Side-chain swaps in a minibinder against an NYN domain-containing protein

The target was an NYN domain-containing protein from Pseudomonadota.

Target sequence: MGGISSSSPQPISYERAMVFIDGSNVFPNLREFNLVVPNFYSLGRWAIDSHQLTRVYVYTSDEKLRNARDQNGKDCFSGCRVVLGDSILLNDGTYREKGVDALLVADLVYHAAMKNFQYAVVISNDTDFSVALKRVEDFGCRTGVVSVAKKASQRLIDACDDYKFLSDSDLCQSGIARTI

Starting binder: GYFRGYEIDIDVEKRNDRFVVIAEAYHDGKEAEFYFNSDGELVMVVASEPVPDDLVKAVVEMAKEAVKKAREAEQ

Predicted complex (target, then binder):
């Protein structure tokens, strides 16, 4: 595979990519900026650039958002695998999502260990994923982070190989999001 | 407003140089939210269950009328 002696970047074998979208982070960030994404597969496609897209996973506990439809009645998550987490009742009477982050991390690390991807992108600005990204790296996979509407912390940026920020302006200009 | 037993609430707000439209429909614990772009065109429907096409059409027409009234009141 490394038969090219040029100092310029050389073509490499296809890298299969998987995208893991943290709905518990992305949906509130979009809502804060009055944005919606009618096609989450397109967001996943954007996140991996020219890599070969194998799968887009979306993690959320919000069943109503799971059933989102665009203006033509098309499933906003068409082409995605939606993984539903649970909500739990806290002692103060409020609800908190349970297991959504754990489901994402379990799948991410499992697929890395099984070599189901060579490149993984987590779409979130949640610094808590830093440890999971380290484990993905330990399996010899490359990692990306895309944060939506809000920048990631330096700690998260330092924990991955590639970081991209999609501002509200970027989301609209690319056609990924619509202003509401 | 009402349609086929659904209670429909439409809010129109002026933000900067555009109108923001938010519509909700409720019936028997079922709810749907309708999101519109700055031109008043439907972009997305988020619902606990699939919504009937005629409900969607009715909400879109109600939203168009609400925007029209908001623009007229601005003059």
């Amino acid at each position: 595979m490394g038969g090219i002696s040029s100092s310029s970047p050389q073509p490499i074998s296809y890298e299969r990519a998987m995208v893991f979208i943290d709905g518990s982070n992305v949906f509130p960030n979009l809502r804060e900026f009055n944005l919606v994404v009618p096609n989450f597969y397109s967001l996943g496609r954007w996140a991996i650039d020219s890599h070969q897209l194998t799968r887009v996973y979306v993690y959320t506990s919000d069943e109503k958002l799971r059933n989102a439809r665009d203006q033509n009645g098309k499933d906003c998550f068409s082409g995605c695998r939606v993984v539903l987490g649970d909500s739990i009742l806290l002692n103060d009477g409020t609800y908190r999502e349970k297991g959504v982050d754990a489901l994402l991390v379990a799948d991410l690390v499992y697929h890395a260990a099984m070599k189901n991807f060579q490149y993984a992108v987590v779409i979130s600005n949640d610094t808590d994923f830093s440890v999971a990204l380290k484990r993905v790296e330990d399996f010899g996979c490359r990692t990306g982070v895309v944060s939506v509407a809000k920048k990631a912390s330096q700690r998260l940026i330092d924990a991955c190989d590639d970081y991209k920020f999609l501002s509200d302006s970027d989301l609209c200009q690319s056609g990924i999001a619509r202003t509401i | 407003g009402y349609f086929r037993g659904y209670e429909i609430d439409i809010d129109v707000e002026k933000r900067n140089d555009r109108f923001v439209v938010i519509a909700e429909a409720y019936h028997d614990g079922k709810e749907a939210e309708f999101y519109f772009n700055s031109d008043g065109e439907l972009v997305m429907v988020v619902a606990s269950e699939p919504v009937p096409d005629d409900l969607v059409k009715a909400v879109v027409e109600m939203a168009k009328e609400a925007v029209k009234k908001a623009r007229e009141a601005e003059q």

Every structure and every statement about binding here comes from computation, with no experimental measurement behind it.

1. The first variant, F36Y, greatly reduced predicted binding. Binder F36, on strand 4, had only grazed target T179 and I180, and with tyrosine the binder could no longer be placed reliably. So small a contact does not explain the loss, though the added hydroxyl may have disturbed the binder's own packing. The starting design remained the current lead.

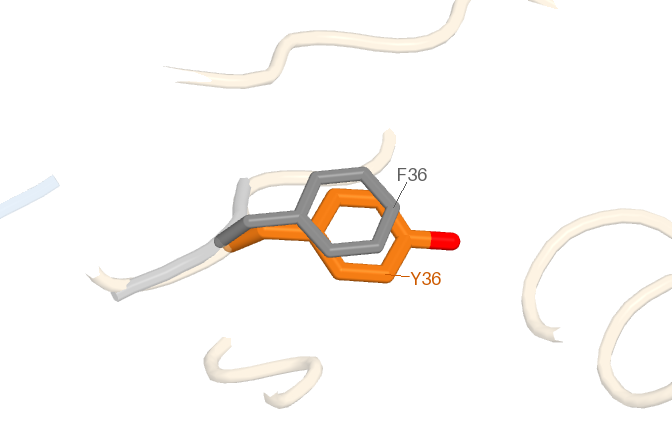
F36Y, with the old side chain gray and the new one orange; target residues, blue in these close-ups, are too distant to appear here. Here and below, any dashes link polar atoms that lie close in one sampled model; the description keeps to bonds found in a majority of the models.

2. With V45R, predicted binding was greatly improved. Binder V45, on strand 5, had formed a backbone hydrogen bond with target R69, as paired strands do. Arginine kept that bond and also lay against R69, despite their shared positive charge. Binder A47 gained a backbone bond to target N67, and binder P50 settled against the same residue, while binder V43 and M44 lost contact with target V36 and A68, respectively. The added packing and longer strand pairing probably outweighed the repulsion, and this variant became the current lead.

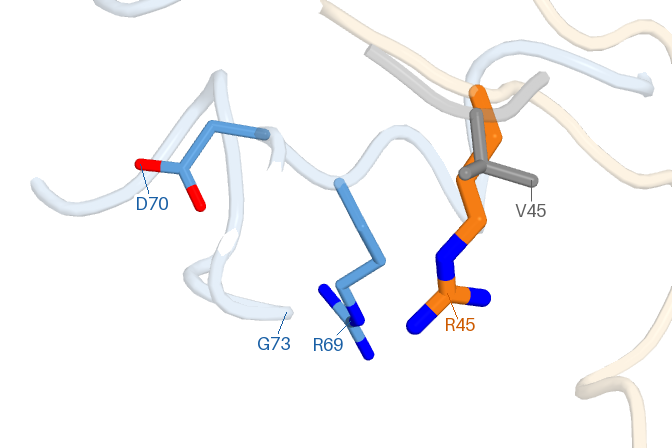
V45R beside target R69, D70 and G73.

3. A47S left predicted binding essentially unchanged. At this strand 5 position, serine made the same backbone hydrogen bonds to target K64 and N67 as alanine. The charges of binder R45 and target R69 were no longer close, but that brought no evident benefit. Either small residue seemed to suit the pairing, and the current lead kept alanine.

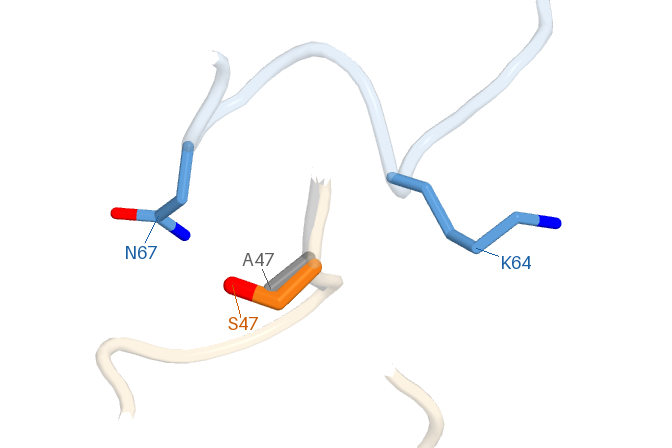
A47S with target K64 and N67.

4. F36L+S38E+M44W sharply reduced predicted binding. Binder M44, on strand 5, had rested against target V36 and C76, whereas F36 lay at the fringe of the interface and loop residue S38 had no stable contact. The variant gave no dependable model of the complex. A rigid tryptophan may not fit where flexible methionine did, but no swap was tested alone, and position 36 had already proved sensitive. All three were dropped.

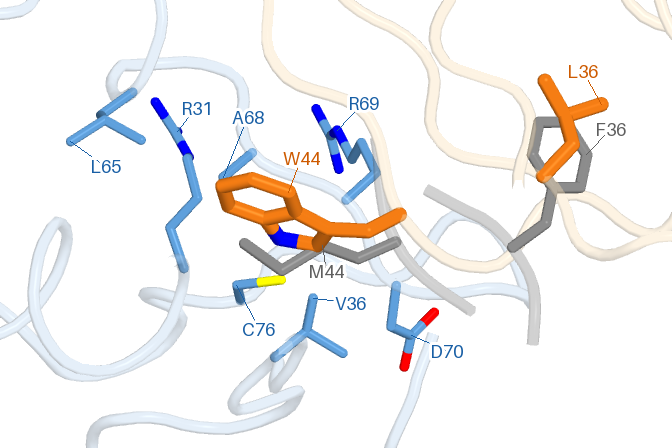
M44W and F36L amid target residues including V36, L65, A68 and C76.

5. L42K also caused a large reduction in predicted binding. Binder L42, in the loop before strand 5, had just brushed target Q71, and with lysine the position of the binder became uncertain. That faint contact cannot account for the result. The leucine may instead support the binder's fold, and it stayed in the current lead.

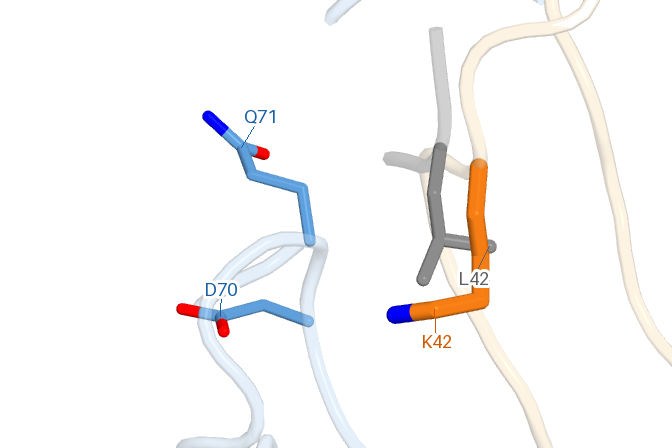
L42K near target D70 and Q71.

6. V43L improved predicted binding. In the current lead, this strand 5 valine had packed against target R178. Leucine kept that contact, reached target V36 and formed a backbone hydrogen bond with target Q71, restoring interactions seen in the starting design. Its extra length probably let it span the nonpolar surface of V36 and the hydrocarbon stem of R178. The swap was carried forward alongside V45R.

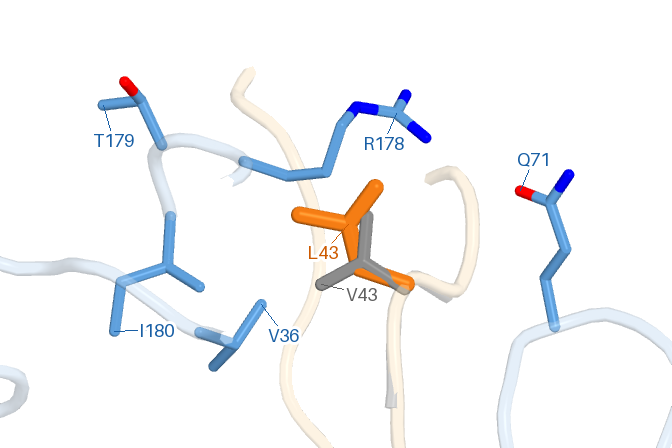
V43L among target V36, Q71, R178, T179 and I180.

7. Predicted binding was much reduced by L43A. Alanine still touched target V36 and bonded to the backbone of Q71, but a backbone hydrogen bond replaced its packing against R178. Binder Y35 lost its packing on target R31 and V36, and binder V20 lost target I180, which binder N37 now touched. A methyl group was apparently too small to hold this patch together, so leucine was retained.

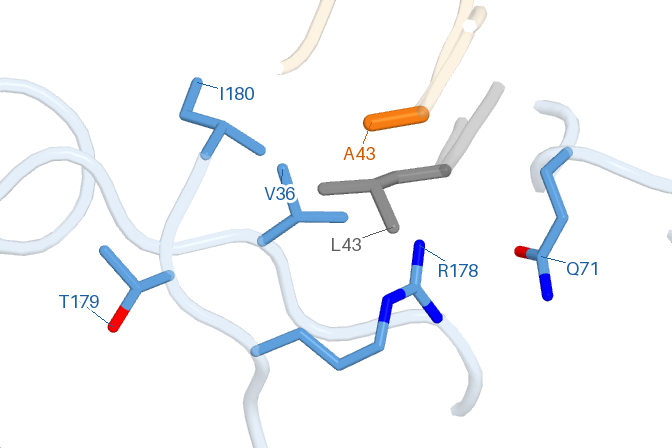
L43A with target V36, Q71, R178, T179 and I180.

8. The swap R45K reduced predicted binding. Lysine preserved both the backbone bond and the packing with target R69, so the contacts offered no clear explanation. One possibility is that arginine's flat guanidinium group can stack against another arginine, which lysine's amine cannot do in the same way. The current lead kept R45.

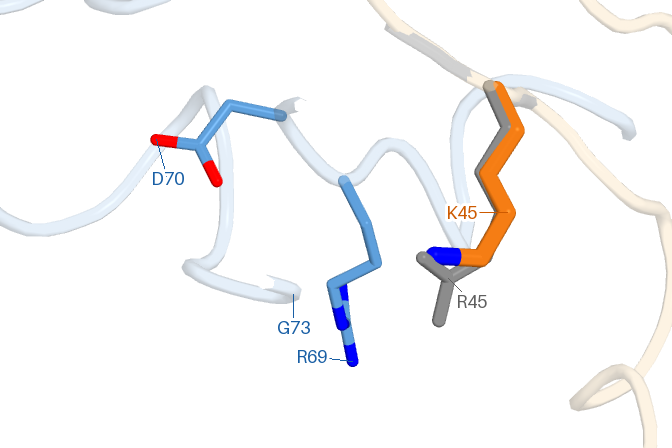
R45K next to target R69, D70 and G73.

9. After S48A, predicted binding was about the same. Binder S48, in the loop following strand 5, had hydrogen-bonded to target N67 through the backbone. Alanine kept that bond and added a contact with target E63. The serine hydroxyl therefore seemed dispensable, but with no clear gain the swap was not adopted.

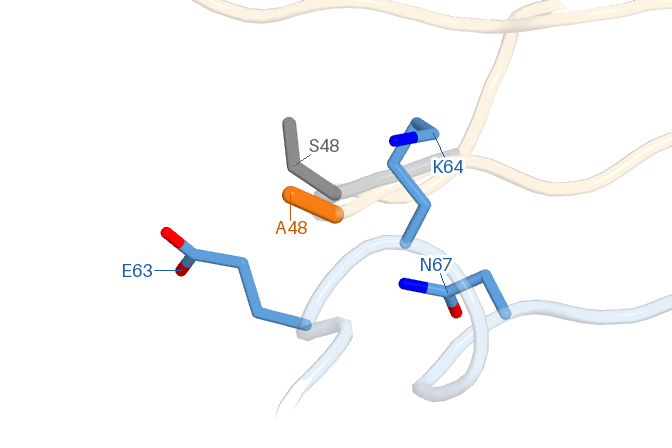
S48A near target E63, K64 and N67.

10. For R45V+S48T+E61K, predicted binding was reduced. Valine kept the backbone bond to target R69 but gave up the side-chain packing. Threonine kept its bond to target N67 and touched target K64, while position 61, on the binder's helix, had no stable contact before or after. Binder E33 stopped packing on K64, and the N67 contacts that A47 and P50 had gained with V45R disappeared. That pattern pointed toward the loss of arginine, although the swaps were not separated. The current lead was kept.

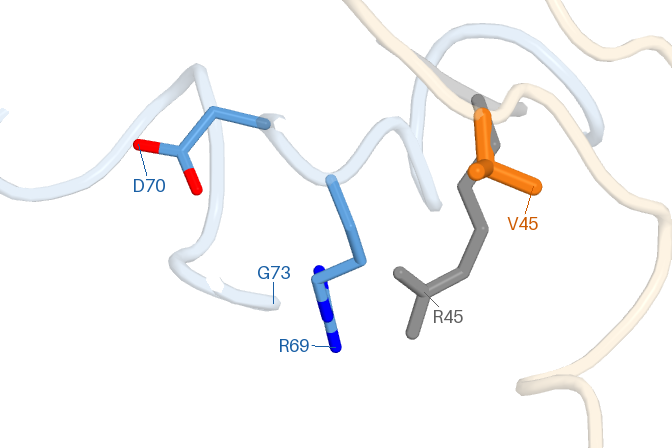
The R45V swap of this variant, with target R69, D70 and G73.

11. A47V reduced predicted binding substantially. Alanine's backbone bonds to target K64 and N67 vanished, leaving valine only glancing contact with N67 and R69. Binder E33 and Y35 also lost their hold on target R31. New contacts from binder R15, M44 and R45 to target N34, A68 and Q71, respectively, did not compensate. Since alanine and serine both fitted, the branched side chain probably crowded the strand pairing, and the swap was discarded.

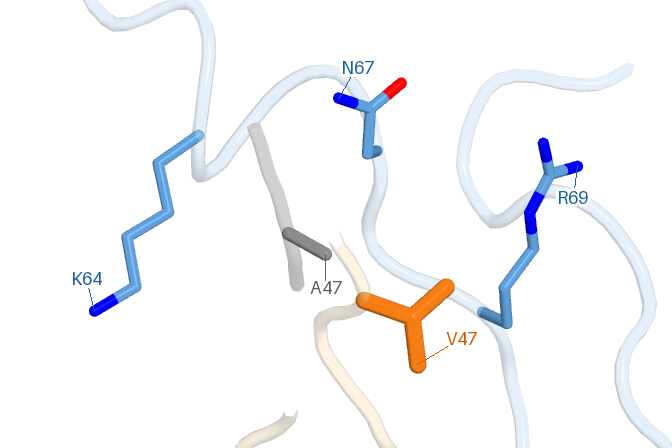
A47V beside target K64, N67 and R69.

12. R45I brought a large reduction in predicted binding. Like valine, isoleucine retained the backbone bond to target R69 without packing on it. Binder A47 lost its bonds to target N67, and binder V46 lost contact with target A68. Branched nonpolar residues generally favor strands, but here they seemed to lack the reach and shape to lie along R69. Arginine stayed.

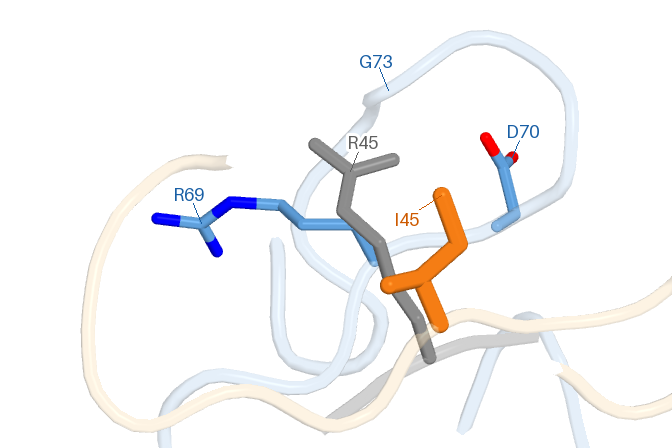
R45I with target R69, D70 and G73.

13. R15S+A47S+S48T improved predicted binding. Binder R15, on strand 2, had made only marginal contact with target N34, and serine made no lasting contact. S47 preserved the backbone bonds to target K64 and N67. T48 kept its bond to N67 and added packing against target E63 and K64, plausibly through its extra methyl group. A47S had been neutral in an earlier lead, and the other two swaps were never tried alone, so no single one can be credited. All three entered the current lead.

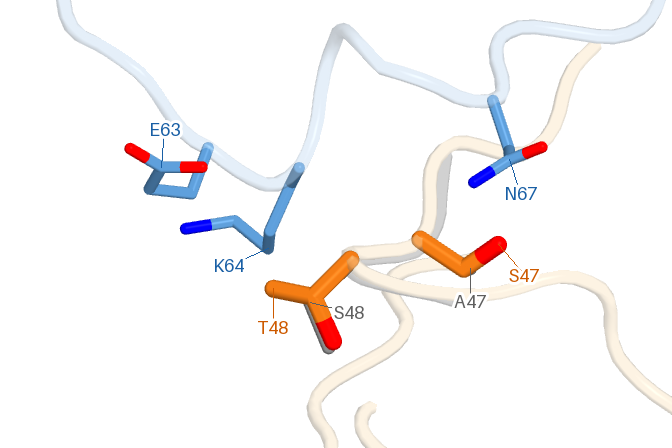
A47S and S48T alongside target E63, K64 and N67.

14. Under L43T+R45F+V46F, predicted binding was heavily reduced. All three swaps lay on strand 5. Threonine lost leucine's packing on target V36 and R178 and its backbone bond to Q71, keeping only light contacts. F45 still bonded to and packed on target R69 and also reached G73, while F46 touched target K64, L65 and A68 as valine had. Binder R18 gained a hydrogen bond to target T179, but binder V20 lost its packing on target N34, as did E31 and E33 on K64. The trouble at position 43 echoed L43A, though either phenylalanine could have contributed. None was kept.

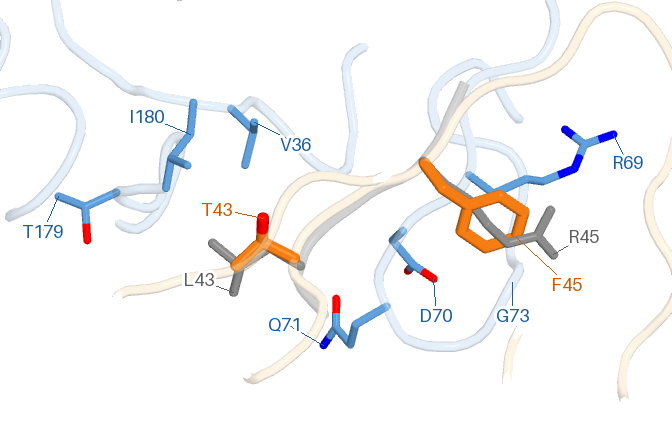
L43T and R45F among target residues including V36, R69, Q71 and G73.

15. Y35G strongly reduced predicted binding. On strand 4, binder Y35 had hydrogen-bonded to target R31 and packed against R31, V36 and I180. Glycine made no stable contact, and binder L43 also lost its packing on target R178. The ring probably anchored this patch, and glycine may have loosened the strand as well. Tyrosine was retained.

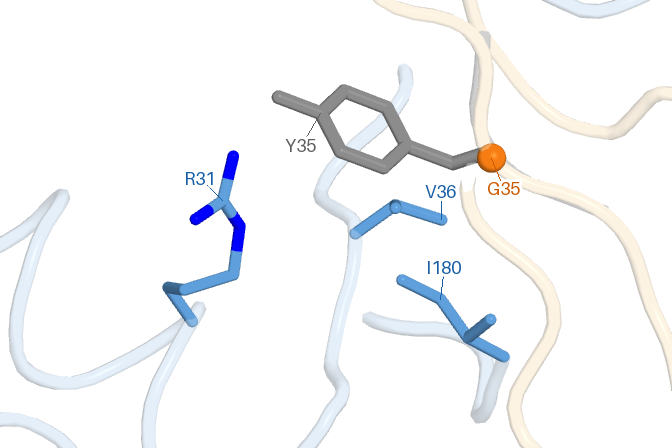
Y35G with target R31, V36 and I180.

The best design overall was variant 13, carrying R15S+V43L+V45R+A47S+S48T. Its predicted binding was greatly improved over the start, and its interface was modelled with confidence.

Final binder: GYFRGYEIDIDVEKSNDRFVVIAEAYHDGKEAEFYFNSDGELLMRVSTEPVPDDLVKAVVEMAKEAVKKAREAEQ

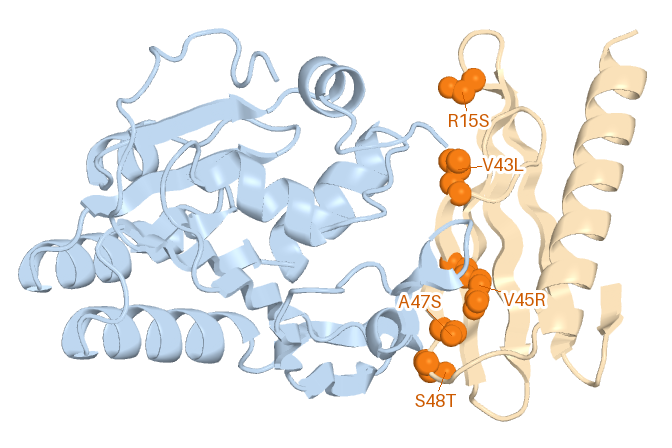
The final complex, with the target pale blue, the binder pale orange and the side chains that differ from the start as orange spheres.

Against this target, the predictions favor a binder strand whose backbone pairs with target K64, N67, R69 and Q71 through positions 43, 45 and 47. They prefer leucine at 43 to cover target V36 and R178, arginine at 45 to lie along R69, and a small alanine or serine at 47. Binder Y35 supplies a ring and hydroxyl suited to the patch of target R31, V36 and I180. Nonpolar M44 and V46 cover target V36, C76, L65 and A68, while acidic E31 and E33 form salt bridges with target K64, and E33 also with R31, although none of these four was varied alone. Position 48 accepts serine, alanine or threonine.

The predictions disfavor shrinking binder positions 35 or 43, putting valine at 47, and replacing R45 with lysine, valine or isoleucine. They also favor leaving binder F36 and L42 in place, even though both scarcely touch the target.